Reshaping an antibody interface against a PIN family toxin

The target is a putative toxin-antitoxin system toxin component of the PIN family, from Chloroflexota: MLLVVLDTNVLVSGLLTQKSWPAKILDLIMGDHIQVAYDDRILGEYEEVVSRPELHIPPPRMLAVIDHIELAGKFVECEPLPTEGYVDPDDIMFAEVFITSNADALITGNLRHYKPLLKQDALVLSPAQFMERFFPKQA

The starting binder is an antibody Fv: VH: QVQLVQSGAEVKKPGASVKVSCKAFGYTFTRYSMHWVRQAPGQGLEWVGWIQPDDGVTNYAQKFQGRVTMTRDTSISTAYMELSRLRSDDTAVYYCARGRGGGGNLDIWGQGTMVTVSS VL: DIQMTQSPSSVSASVGDRVTIACRASESVIDPLNWYQQRPGKAPQLLIYAADVLESGVPSRFSGSGSGTDFTLTINSLQPEDFATYYCQQNDISPYTFGGGTKLEIK

The two are predicted to dock like this:
Amino acid sequence: MLLVVLDTNVLVSGLLTQKSWPAKILDLIMGDHIQVAYDDRILGEYEEVVSRPELHIPPPRMLAVIDHIELAGKFVECEPLPTEGYVDPDDIMFAEVFITSNADALITGNLRHYKPLLKQDALVLSPAQFMERFFPKQA
Amino acid sequence: QVQLVQSGAEVKKPGASVKVSCKAFGYTFTRYSMHWVRQAPGQGLEWVGWIQPDDGVTNYAQKFQGRVTMTRDTSISTAYMELSRLRSDDTAVYYCARGRGGGGNLDIWGQGTMVTVSS
Amino acid sequence: DIQMTQSPSSVSASVGDRVTIACRASESVIDPLNWYQQRPGKAPQLLIYAADVLESGVPSRFSGSGSGTDFTLTINSLQPEDFATYYCQQNDISPYTFGGGTKLEIK
């Protein structure tokens, strides 16, 4: 079973669209083909962002996905990383969980937000890159 | 020294096949994808496809589907590209390139192999 | 397939000039957008990946910018070794298409 860190922007995109790569990734998470690593900060961000009224995400859909991530996911406790090189300080928690959990990939819509990881040859992937790499029959 | 060394130039007739080799040095061959890119004389770059050396999974541009086969031999750190039913417009330099990351940022390139297809 | 359109197809410039090369995708791409330099008779070399991340060993006078469909490569204070052909490539969605190239020539 693959272990991933899921950037909030991929979760939101998957909840808002059908037949997109982010939506297929959520389907694989719900089917237990992919496990999500997280900590309290990440889970809190998921809950806050998907609840925004302007997104119009149906509450049953968002709750099902977030509850499954919490129940079936891998909770970790992290040590802080140096903040140098991260474009958005709110993204460093995904990098911290990625390193701490030894996840197979970090999936994001903003690769350049993770320059320190990219420079270490970490698998920071767009949804399309992730699917082509790990689930080529479904890509 | 990280480098990719390709087999020598080939001259082929239309309808024949060509197999180009690409030997990797100085890095763990199975940790990076291998891409093939061609360049016709005086023209730009054209992506042919990639192979994942660890499990042999391939991805070909639709234009080449059915004519190209990419393989590898991990015991000698070598990738291969075979192109069949050659036409004169397949005349090009064929490069192998190491792909870093998921989609492949092509950070190390071979020297290129000229394939000339003429009657 | 995502088409990548580069402009201009060629540019003539002097040492010390600032040059900007444009690359337009036919569809929005996420950040996997690379720039390569190719000198005559040589294999291409990676300059920039993920739209704006400079490859190790590449001089800081090179920079990338843009998102979505519109991307640029900028060379500040052009040097003699920068006269080459430049290619963009998207590597978000296969096939990983290249732009048509921009030839940078000495004036």

The site combines the target's charged R112, K115, D121, E132 and R133 with polar groups such as S126 and Q129 and the hydrophobic L111 and L118. The light chain covers most of it, while the heavy chain reaches D121, R133 and P136. Antibody residues are always marked heavy or light, and unmarked residues are the target's. Numbering runs sequentially along each chain.

Every structure and every effect on binding here is a model's prediction, not a measurement. Each design is built on and compared with the template, the best design so far.

The first design combines heavy W50Q in CDR-H2 with light N91Q in CDR-L3. The tryptophan grazes E132, and the asparagine's backbone hydrogen-bonds to Q129. Predicted affinity falls, so the template stays. Both glutamines keep those contacts, but E132 gains a hydrogen bond from heavy N59 and loses one from the backbone of light S94. That exchange may be a poor one, though neither replacement can be singled out.

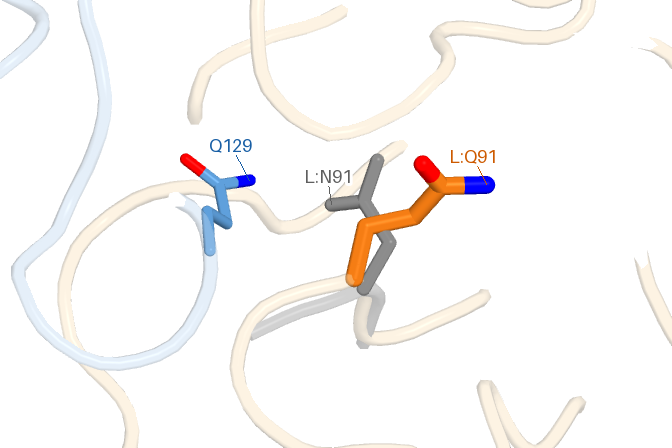
Light N91Q beside Q129, with the old side chain gray, the new one orange and target residues blue. Each close-up shows one of several predicted models, with close polar atoms joined by dashes; the description keeps to bonds found in a majority of the models.

Next comes light D92N, at a CDR-L3 aspartate that hydrogen-bonds to S126. This design is a better predicted binder and becomes the template. The asparagine keeps the same bond. Since the two side chains are nearly identical in shape, the likely lesson is that this spot prefers a neutral amide, which costs less to draw out of water than a charged carboxylate.

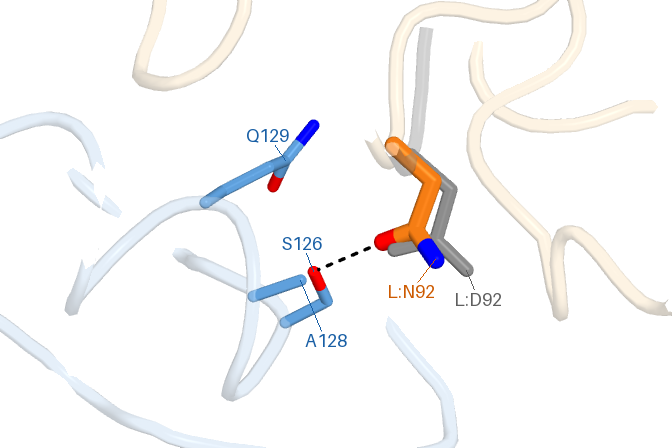
Light D92N with S126, A128 and Q129.

Light I30N is then paired with light N91Q. The CDR-L1 isoleucine rests against G109, while light N91 holds Q129 through its backbone. The pair is computed to be unfavorable and is dropped. Light Q91 keeps the backbone bond and light D31 gains contact with L111, but light N30 only brushes G109. Lost nonpolar packing is a plausible cause, as is light N91Q, which appears in both setbacks so far.

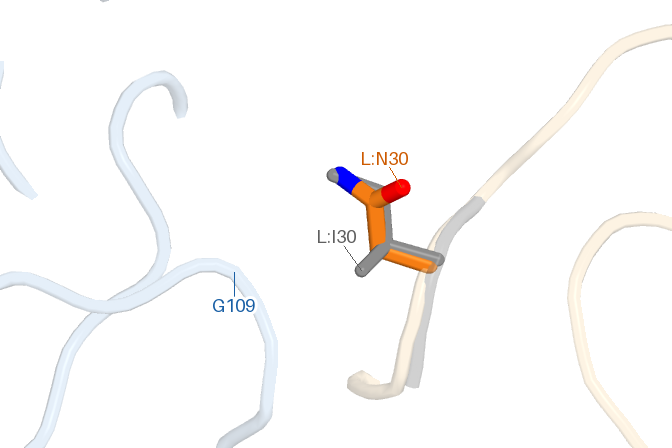
Light I30N next to G109.

Heavy G101R and light P32V alter CDR-H3 and CDR-L1 together. The glycine just reaches L123, and the proline lies against L111 and Q129. Predicted affinity rises, and both replacements enter the template. Heavy R101 packs against D121 and L123 and bonds to D121 through its own backbone. Heavy G102 and heavy G103 form backbone-to-backbone hydrogen bonds with A122 and V124, and heavy Y32 settles against D121. Light V32 keeps only the L111 contact. The closer fit of CDR-H3 seems to outweigh the lost salt bridges from heavy R100 to D121 and from light D31 to R112, although either replacement could be contributing.

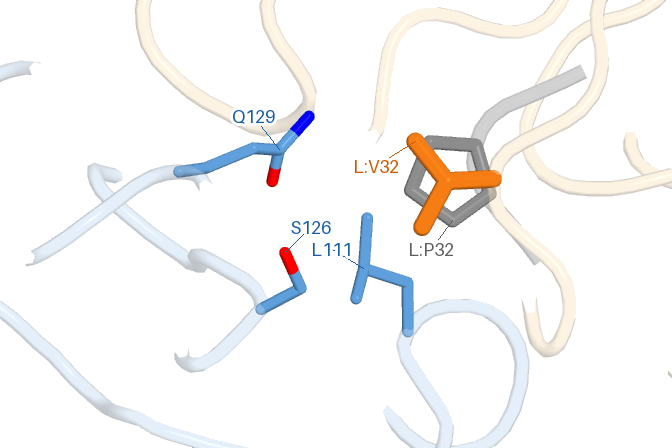
Light P32V among L111, S126 and Q129.

The following design carries heavy Q52M and light I93V. The CDR-H2 glutamine packs against R133 and hydrogen-bonds to it, while the CDR-L3 isoleucine skims W21, A128 and E132. Predicted affinity is about level, and the template stands. Methionine keeps the packing without the bond, and valine makes the same faint contacts as isoleucine.

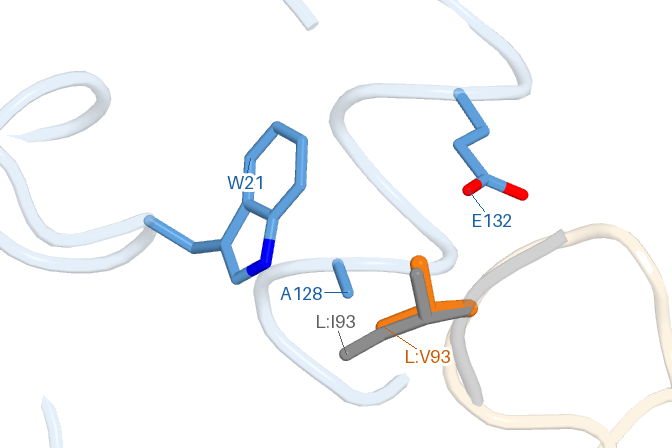
Light I93V near W21, A128 and E132.

Heavy Q52M, at the R133 contact, is now joined by heavy V57Q, where the valine lightly touches P136. The model finds this design about as likely to bind as the template, so it is set aside. Heavy Q57 bonds to the backbone of E132, while light S94 loses its backbone bond to that residue. The gain and loss may cancel.

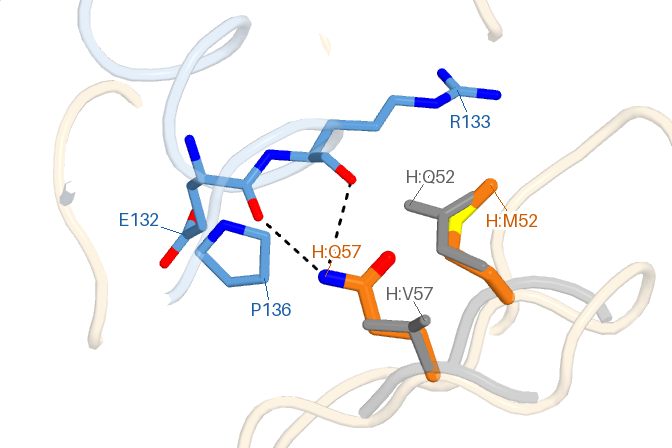
Heavy V57Q and heavy Q52M with E132, R133 and P136.

Heavy Q52M is then made alone, replacing the glutamine that bonds to R133. The change is computed to be neutral and is not kept. Methionine still lies against the arginine, which suggests that the hydrogen bond adds little over packing by a side chain of similar length.

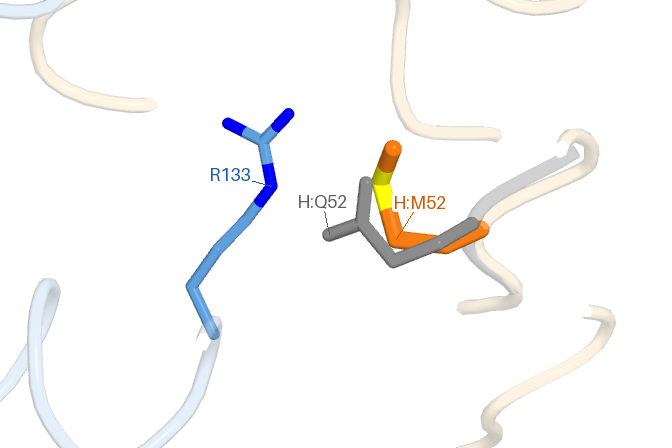
Heavy Q52M beside R133.

Light A50S and light Y96V come next. The CDR-L2 alanine sits against R112, and the CDR-L3 tyrosine hydrogen-bonds to E132. The result is a poorer predicted binder, leaving the template unchanged. Serine preserves the R112 contact, but valine has no lasting hold on the target. The backbone bonds from light S94 to E132 and heavy R101 to D121 also disappear. Removing the large ring may leave nearby loops less well supported, though the serine could share the blame.

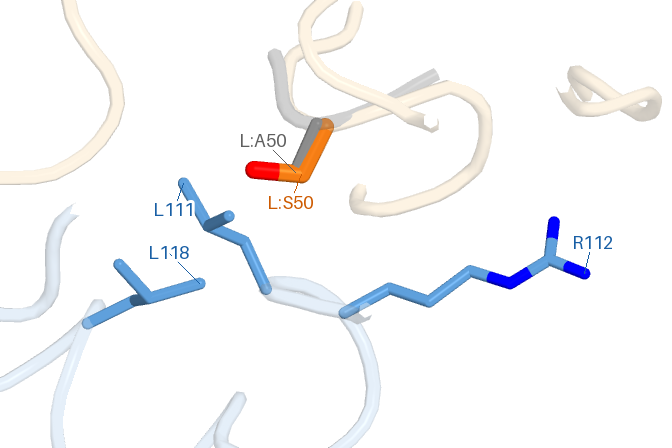
Light A50S with L111, R112 and L118.

Light N91Y and light Y96F replace the residues that bond to Q129 and E132, respectively. Predicted affinity hardly moves, and neither is carried forward. Light Y91 retains the backbone bond, so bulk alone is unlikely to explain the results with glutamine there. Light F96 only grazes E132; set beside the valine design, this hints that the ring matters more than its hydroxyl. Heavy Y32 also loses its packing, and heavy G102 and heavy G103 their bonds to A122 and V124. The contacts do not explain why these losses cost so little.

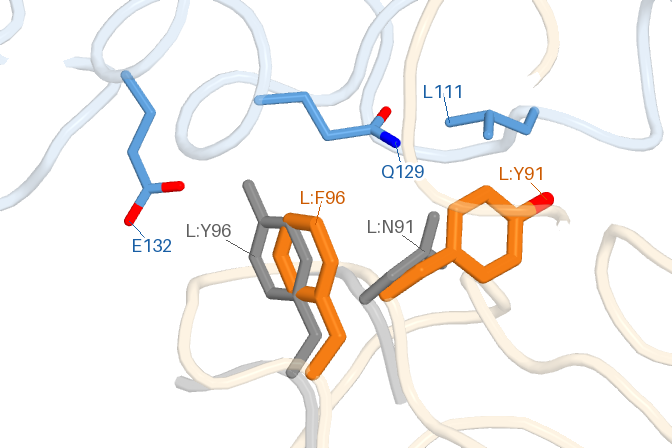
Light N91Y and light Y96F with L111, Q129 and E132.

Heavy G102R and light Y49R introduce two arginines. The glycine pairs with the backbone of A122, and the framework tyrosine leans on L118. By the model, this design is far less likely to bind, and it is discarded. Heavy R102 gives up A122 and merely brushes R133, while light R49 trades packing for a bond to the L118 backbone. Heavy Y32 and heavy R101 lose their hydrogen bonds to D121, although heavy R100 regains its salt bridge. Added bulk probably displaces CDR-H3, and extra positive charge may suit a surface bearing R112, K115 and R133 poorly.

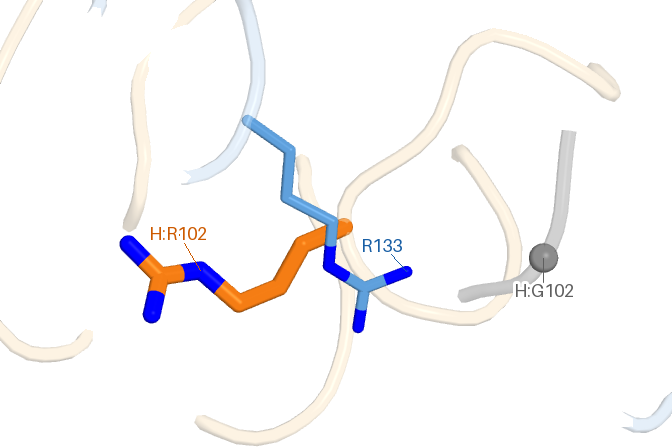
Heavy G102R near R133, with the old binder laid onto the new pose.

Another design makes heavy Y32I and heavy G103I. The CDR-H1 tyrosine packs against and bonds to D121, and the glycine's backbone bonds to V124 and Q129. Predicted affinity falls, and the template is retained. Heavy I32 makes no stable contact, and heavy I103 packs against L125 and Q129 in place of the hydrogen bonds. Backbone bonds from heavy R101, heavy G102 and light S94 go too, and the returning heavy R100 salt bridge again fails to compensate. A branched side chain may prevent the loop shape that glycine allows, but losing the tyrosine could matter as much.

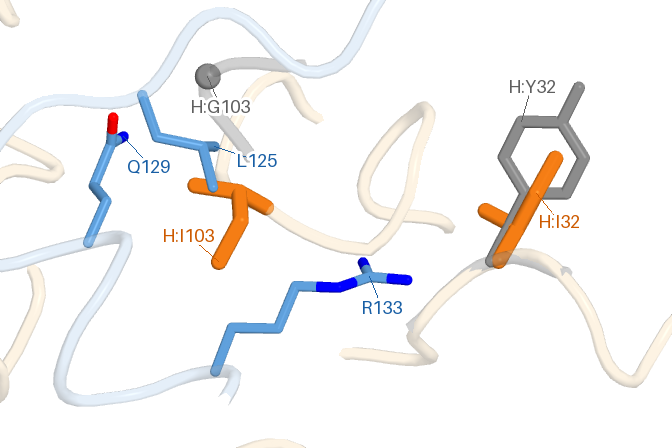
Heavy G103I and heavy Y32I with L125, Q129 and R133, the old binder laid onto the new pose.

Light V32A and light I93K change the valine that rests on L111 and the isoleucine that skims W21, A128 and E132. The design is an equally good predicted binder, or nearly so, and the template stays. Alanine touches L111 and Q129 only faintly, and lysine just reaches E132, without a salt bridge. New packing of heavy V57 on P136 and light D52 on R112 may offset the looser contact at L111.

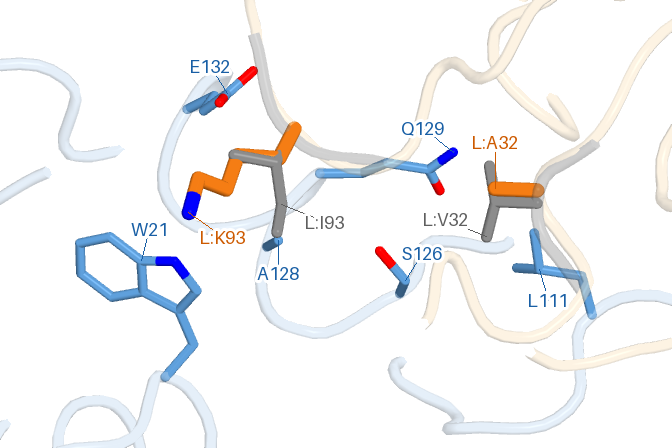
Light V32A and light I93K with W21, L111, S126, A128, Q129 and E132.

Light D31R is combined with light Y49Q. The CDR-L1 aspartate lies against N110, L111 and R112 and hydrogen-bonds to the backbone of the latter two, while the tyrosine covers L118. The pair is computed to be strongly unfavorable and is dropped. The model cannot place this antibody reliably, so no new contacts can be read. Arginine presumably cannot accept bonds from backbone amides as aspartate does, and it may repel R112. Both large drops also involve replacing light Y49, so its ring may matter as well.

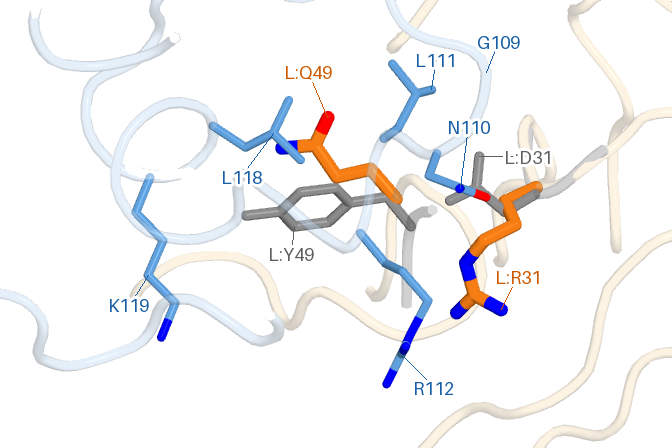
Light D31R and light Y49Q with G109, N110, L111, R112, L118 and K119.

Heavy N105A is paired with light I93V. The CDR-H3 asparagine has no persistent target contact, and the isoleucine lies at the fringe of W21, A128 and E132. Predicted affinity rises, making this the template. Neither position changes its contacts, but heavy R100 gains a hydrogen bond to the backbone of L118. Because light I93V looked neutral alongside heavy Q52M, an indirect effect of the alanine on CDR-H3 shape is plausible, though no design isolates it.

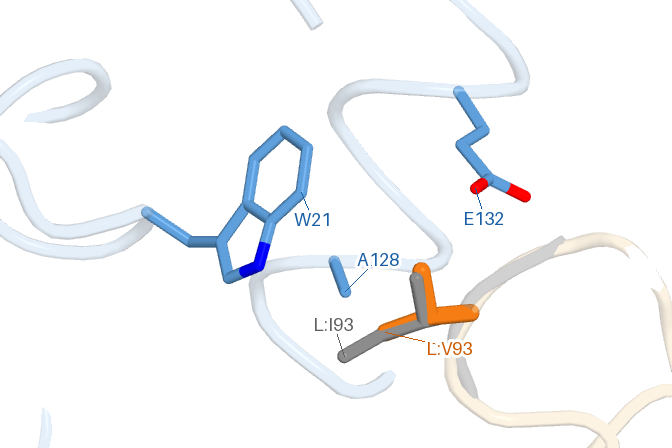
Light I93V beside W21, A128 and E132.

This last template is the best design overall. It carries heavy G101R and N105A with light P32V, D92N and I93V, and it is a far better predicted binder than the start, with a confidently modelled interface.

Its sequence is: VH: QVQLVQSGAEVKKPGASVKVSCKAFGYTFTRYSMHWVRQAPGQGLEWVGWIQPDDGVTNYAQKFQGRVTMTRDTSISTAYMELSRLRSDDTAVYYCARGRRGGGALDIWGQGTMVTVSS VL: DIQMTQSPSSVSASVGDRVTIACRASESVIDVLNWYQQRPGKAPQLLIYAADVLESGVPSRFSGSGSGTDFTLTINSLQPEDFATYYCQQNNVSPYTFGGGTKLEIK

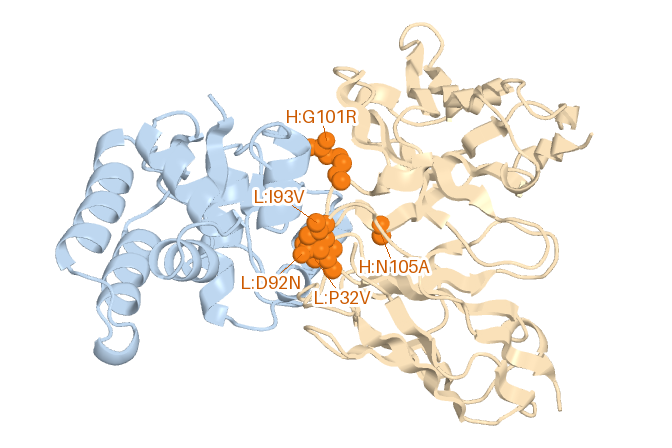
The whole final complex, with the target pale blue, the binder pale orange and side chains that differ from the start as orange spheres.

Against this target, the predictions favor a light chain that fits closely from G109 to L118: aspartate at light 31 to meet the target backbone, nonpolar side chains at light 30 and 32, and tyrosine at light 49 over L118. In CDR-L3 they favor neutral asparagine over aspartate at light 92, facing S126, and an aromatic ring at light 96, near E132. On the heavy side they favor tyrosine at heavy 32 and arginine at heavy 101 around D121, glycines at heavy 102 and 103 along A122 and V124, and alanine at heavy 105. Heavy 52, heavy 57 and light 93 appear tolerant of the replacements tried.

The predictions disfavor bulky replacements for those two glycines, arginine at light 31, loss of the ring at light 49 or 96, and possibly glutamine at light 91. Most of these preferences are inferred from paired replacements, but together they suggest that close packing and hydrogen bonds involving backbone count for more here than added salt bridges.